Student: The target is TsaB, the dimerization subunit of the tRNA threonylcarbamoyltransferase complex, from Lactobacillaceae: MKILAFDTSNQPLTVSLAEDNQVKRVFSTNEARNHSIQLLPAIQETIAAQNWTLTDIDRIIVAQGPGSFTGLRIGITVAKVLADTLKIDLVGVSSLAVLAEQVTSQGLIVPLFNARNENVFAGVYREGNNILADAHQPIANLFNWLQTYDEPIIFLGDTDVFSALITETFGARAHMLTPSESLPDGQGIVSLGIQASPVINIADFNPQYLRKTQAELNWLAAHPGEDNPENYVFEV

The starting nanobody, numbered sequentially along its chain, is: QVQLQESGGGLVQAGGSLRLSCAASGNSISDYFMGWYRQAPGKEREFVAAINTDGDTSYADSVKGRFTISRDNAKNTVYLQMNSLKPEDTAVYYCASIVKGYWGQGTQVTVSS

The two are predicted to dock like this:
Amino acid sequence: MKILAFDTSNQPLTVSLAEDNQVKRVFSTNEARNHSIQLLPAIQETIAAQNWTLTDIDRIIVAQGPGSFTGLRIGITVAKVLADTLKIDLVGVSSLAVLAEQVTSQGLIVPLFNARNENVFAGVYREGNNILADAHQPIANLFNWLQTYDEPIIFLGDTDVFSALITETFGARAHMLTPSESLPDGQGIVSLGIQASPVINIADFNPQYLRKTQAELNWLAAHPGEDNPENYVFEV
Amino acid sequence: QVQLQESGGGLVQAGGSLRLSCAASGNSISDYFMGWYRQAPGKEREFVAAINTDGDTSYADSVKGRFTISRDNAKNTVYLQMNSLKPEDTAVYYCASIVKGYWGQGTQVTVSS
């Protein structure tokens, strides 16, 4: 199975080529540049450097969120167009799960993104399992949940924003990966996407924002008990 | 690469003490987040104690006040002092690099009666 995987969900742009679970080539950059200009050239150059063509690809794996609204739309749109035009399998994976997959150590693995106003997008992972579902929540709620455990905690992602609060709350239990250690390695997205089922209806494939839009909040206020998390939208 | 070797395990009566050692070779562990884990027969491996690069420590609730983790970076070694041992402390004890995922082979601790 020949795989094209890419992640535009956050500041890093990552493009991976793999054969089965073996990464053959990775392009990665952490520049604060426009992903809409860079993604297709990066895909074309990465494929050409491997001496592949787009028609060689059997599966596209894309980071589906959470992440930046603009970055996710770019990645998801490109993935949908390629999959539909070339009749290729399409798989979406959690952007938080991608980060957690590249950590091979022990303890509680906590990928997190800054969601502003002391909120995070985060989940908790342990030995390859998601033991607290990915969610948008106040960081205090995540920390209260983590305090019910006594294990070491490995934080990664937007750790710089929360470093003082993490240290104050957890002390010696916490280890924070640096920004360079938190960069996607191109292998985690492949490993996750191989295990996932292909999208049945490409038209219904959308970003996973995890945050409700103002329109959704207004609708829920008028219709209590009818929450649908698939309609969440995140502003960057 | 880092190789970890535990020693100091054995049979001890309840209320007794043991000191475990974890000798590292191949590279310095002075910059590593280090810890001890244990596994009793038929149970999952569980956390015991950790020590960060600054020497600050954390402990599982079940061992707080009884166990002390320490490190000697000059000897490239991590220690676990175990006092007031209970039969429930019977397990294979493993030294680990928590972030890098290196593991020792383990040393048996058996606490009788």

Tutor: All the structures and binding outcomes we discuss are computed predictions, not measurements.

Student: What happens with T57S and S58T in the binder's CDR2, plus I98T in CDR3?

Tutor: The variant scores far below the starting design, which remains the template. Originally, binder Ile98 packs against target Pro152 and forms a backbone hydrogen bond with Ser105, while binder Ser58 meets target Arg173. The variant has no reliable placement. Making position 98 smaller and polar may cost hydrophobic packing, but the substitutions are not separated.

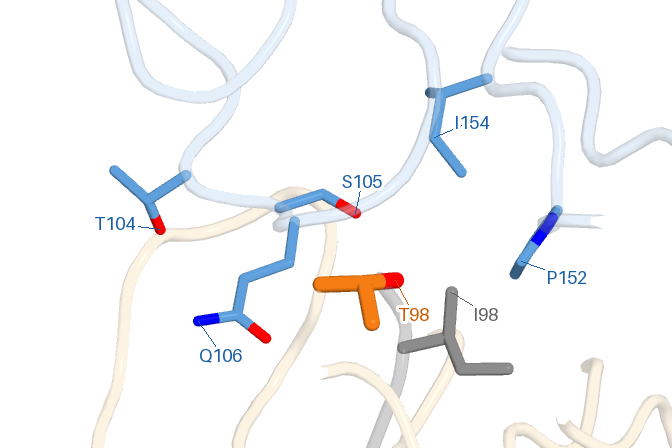
Binder substitution I98T, with the old side chain gray, the new one orange, and target residues including Ser105 and Pro152 blue. The close-ups each come from a single predicted structure, whose polar contacts are dashed; the text counts only contacts that most of the models share.

Student: And T57D alone?

Tutor: The modelled interface improves, and this becomes the template. Threonine and aspartate both merely graze target Ala172, so the contacts do not explain the gain.

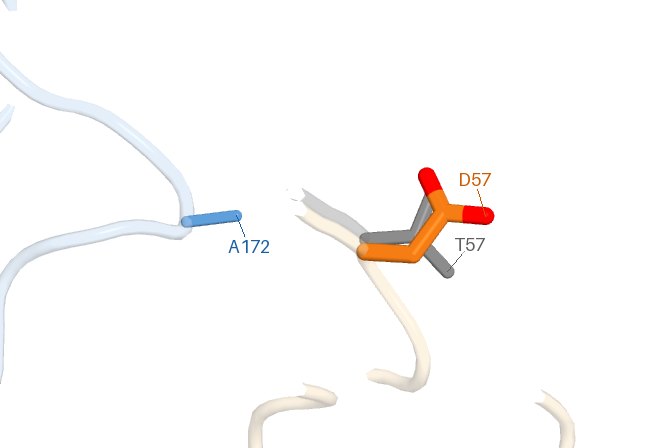
T57D beside target Ala172.

Student: What about S58D, I98Q and V99S?

Tutor: They are predicted to weaken binding greatly. In the template, Ile98 lies against target Pro152, and its CDR3 neighbour Val99 against target Ile154 and His175. No dependable pose remains, perhaps because polar side chains suit that partly hydrophobic surface poorly, though the new charge at 58 could contribute.

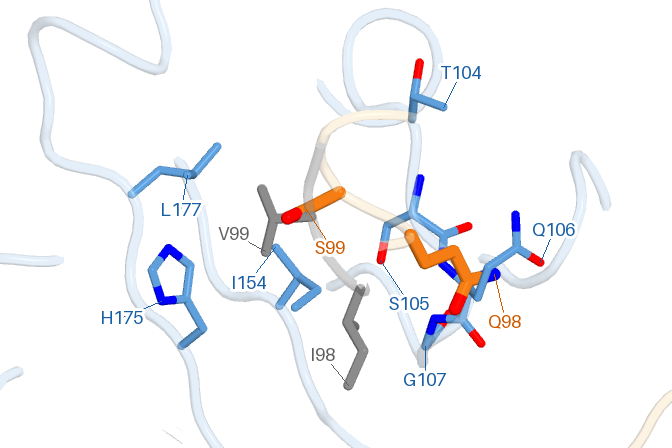
I98Q and V99S laid onto the template's pose, near target Ser105, Ile154 and His175.

Student: How does I98L fare?

Tutor: It scores below the template. Leucine keeps the contacts with target Pro152 and Ser105, but a backbone-to-backbone hydrogen bond with Gln106 disappears, while binder Asp56 settles against target Ala172. Isoleucine's branching near the backbone may hold CDR3 in a more suitable shape.

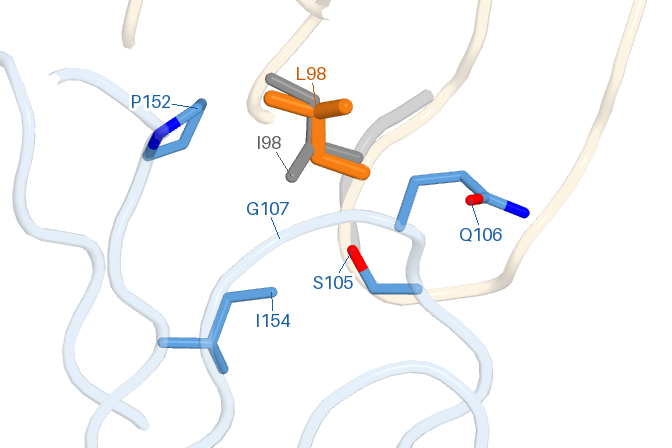
I98L among target Ser105, Gln106 and Pro152.

Student: And V99T, next door?

Tutor: It is predicted to be neutral, so the template stays. Threonine resembles valine in shape but carries a hydroxyl. It keeps the packing on target His175 and loses that on Ile154, apparently at little cost.

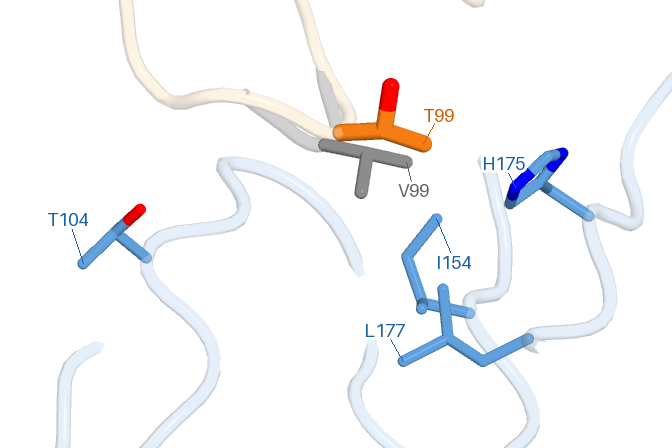
V99T near target Ile154 and His175.

Student: What does S58T do by itself?

Tutor: It scores level with the template and is not kept. With an extra methyl group, this CDR2 residue rests against target Ala172 and Arg173, which serine only brushes in this template. Closer contact brings no evident benefit.

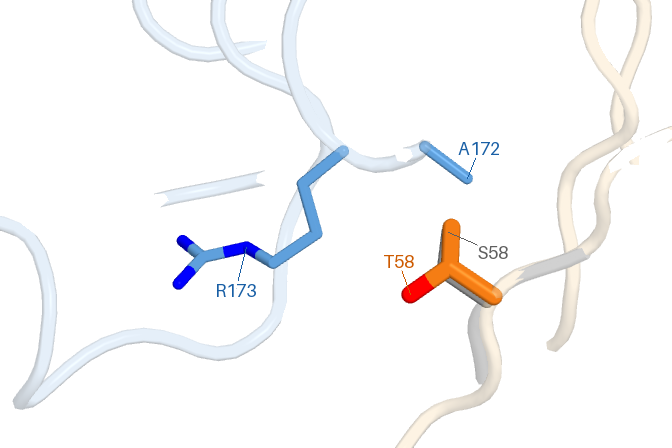
S58T beside target Ala172 and Arg173.

Student: What about removing a charge with D57A?

Tutor: The predicted effect is negligible, and Asp57 stays. Either residue only skims target Ala172, though binder Ser58 gains packing on target Arg173. The carboxylate seems dispensable.

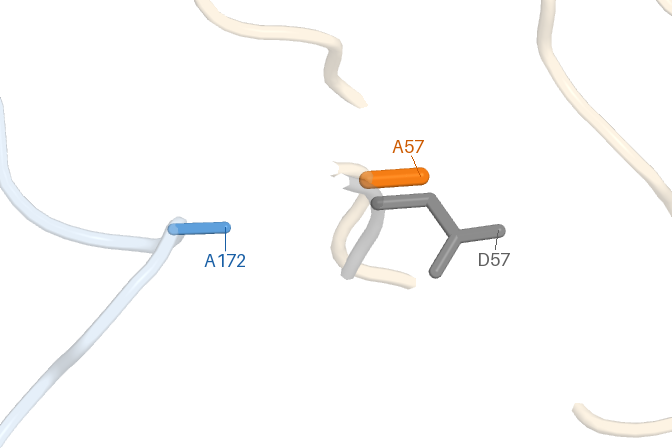
D57A beside target Ala172.

Student: Suppose F33V, in CDR1, comes with I98S and V99A?

Tutor: The modelled interface deteriorates sharply. Binder Phe33 normally spans target Pro152, Ile154, Arg173 and His175, sharing that patch with binder Ile98 and Val99. All three side chains shrink, and no convincing pose emerges. Lost hydrophobic coverage is a likely cause, but no single substitution can be blamed.

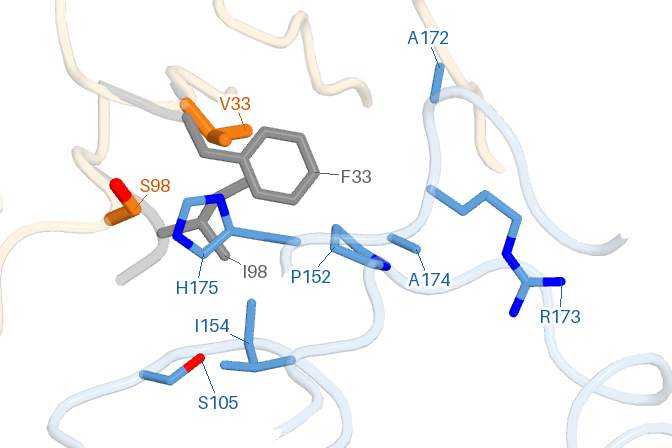
F33V and I98S laid onto the template's pose, near target Pro152, Ile154, Arg173 and His175.

Student: And Y59F, I98M and G101S?

Tutor: That combination is predicted to be strongly deleterious, leaving the binder's placement uncertain. In the template, Tyr59 in CDR2 lightly touches target Asp150, and Gly101 in CDR3 lightly touches target Thr104. Losing isoleucine's branching or glycine's backbone freedom might reshape CDR3, and the missing tyrosine hydroxyl might matter too.

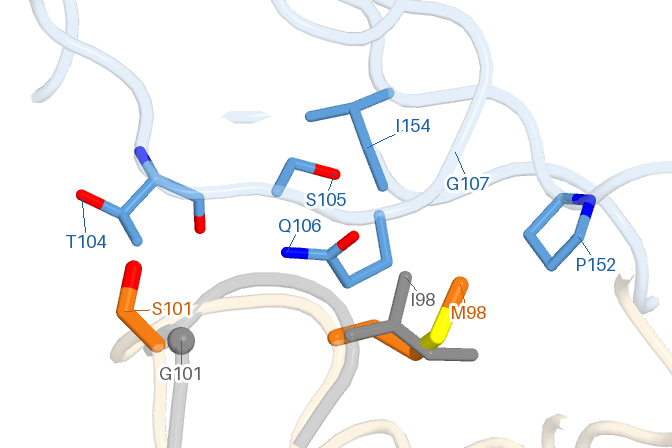
I98M and G101S laid onto the template's pose, near target Thr104, Gln106 and Pro152.

Student: What does K100N do in CDR3?

Tutor: Its predicted effect on this template is negative. Lysine just reaches target Thr104, whereas the shorter, uncharged asparagine makes no lasting contact. So faint a contact is only a tentative explanation.

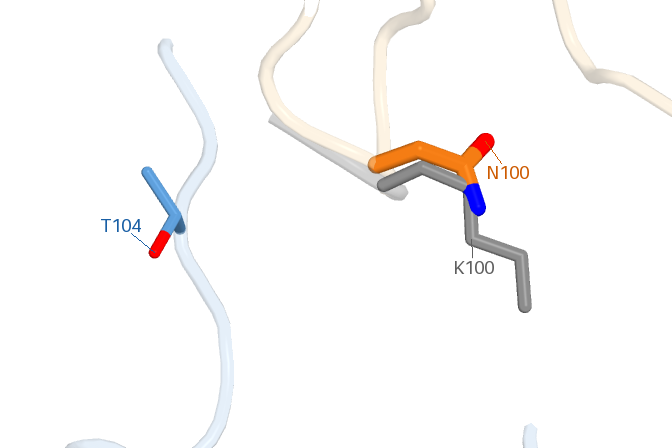
K100N near target Thr104.

Student: And D56A in CDR2?

Tutor: It scores far below the template, with no trustworthy pose. Binder Asp56 hardly meets target Ala172, so direct contacts do not account for this. Aspartate may instead support the loop's conformation.

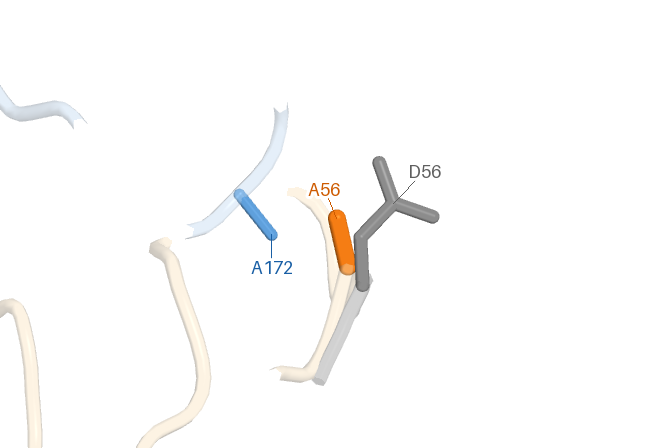
D56A beside target Ala172.

Student: How about I98L, V99E and K100R together?

Tutor: They are predicted to weaken binding severely, and the variant cannot be placed with confidence. Leucine at 98 is already unfavorable alone. Glutamate may add a penalty by putting charge where valine meets target Ile154 and His175. The role of arginine at 100 is unresolved.

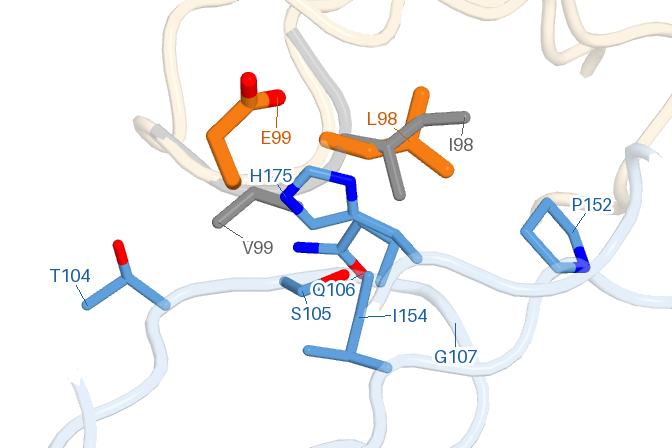
I98L and V99E near target Pro152, Ile154 and His175.

Student: What happens with D54K, D57A and V99T?

Tutor: This variant scores above the template and replaces it, carrying all three substitutions forward. Position 54, in CDR2, has no stable target contact before or after. Ala57 still grazes target Ala172, and Thr99 keeps target His175 while losing Ile154. Since D57A and V99T are each neutral alone, the charge reversal may help, but it could equally be the combination.

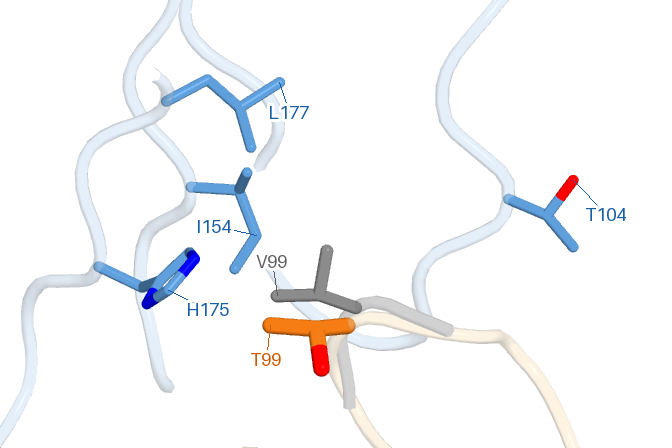
V99T with target Thr104, Ile154 and His175.

Student: And D56I on that template?

Tutor: The predicted effect is strongly negative. Isoleucine packs against target Ala172 more than aspartate does, but binder Phe33 loses its contact with target Ile154. Both a small and a bulky nonpolar replacement fare badly, suggesting that Asp56 helps position the binding loops.

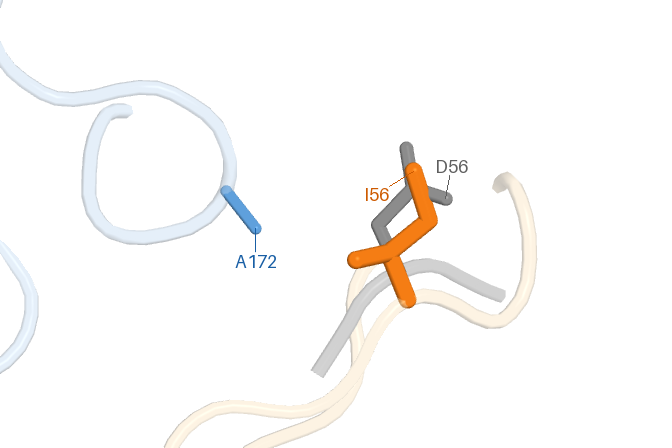
D56I beside target Ala172.

Student: What does K100N do in this background?

Tutor: Here it is predicted to be beneficial, and it is kept. Asn100 brushes target Thr104, as lysine does. Binder Tyr102 gains a backbone hydrogen bond to target Gln106, while binder Thr99 loses its packing on target His175. CDR3 seems to settle differently, so the same substitution can hurt or help depending on those around it.

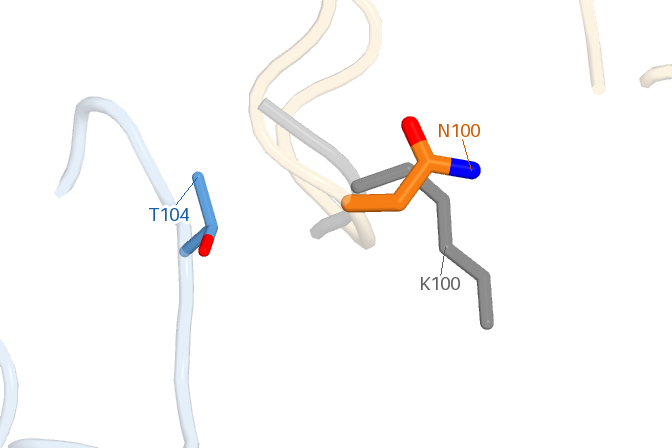
K100N beside target Thr104.

Student: Which design comes out best overall?

Tutor: This last one, carrying D54K, T57A, V99T and K100N relative to the start. It scores far above the starting design, with a confidently modelled interface: QVQLQESGGGLVQAGGSLRLSCAASGNSISDYFMGWYRQAPGKEREFVAAINTKGDASYADSVKGRFTISRDNAKNTVYLQMNSLKPEDTAVYYCASITNGYWGQGTQVTVSS

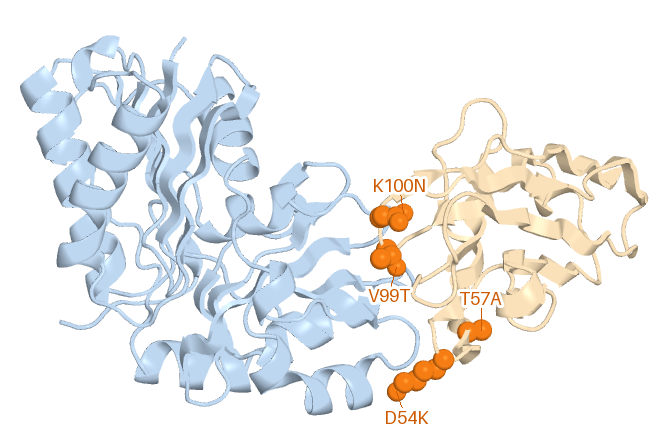
The final complex, with the target pale blue, the binder pale orange, and side chains that differ from the start as orange spheres.

Student: So what does this target want from a binder?

Tutor: The predictions favor hydrophobic cover around target Pro152. The binder's aromatic Phe33 lies across it and Ile154, Arg173 and His175, framework Phe47 covers target Asp150 through Pro152, and position 98 prefers isoleucine even to leucine. Framework Tyr37 and Trp103 pack against target Gln106, and binder Asp61 forms a backbone hydrogen bond with target Asp150 despite their like charges, though these framework positions are untested.

They also favor a CDR3 that makes backbone hydrogen bonds along the target's loop: binder Gly101 with Thr104, Ile98 with Ser105, and Tyr102 with Gln106. Keep Asp56, and valine or threonine at 99, while 57 and 58 tolerate some change. Asn100 is favored only in the background containing Lys54, Ala57 and Thr99. Avoid nonpolar replacements at 56, and combinations that shrink the central hydrophobic side chains or make them markedly polar.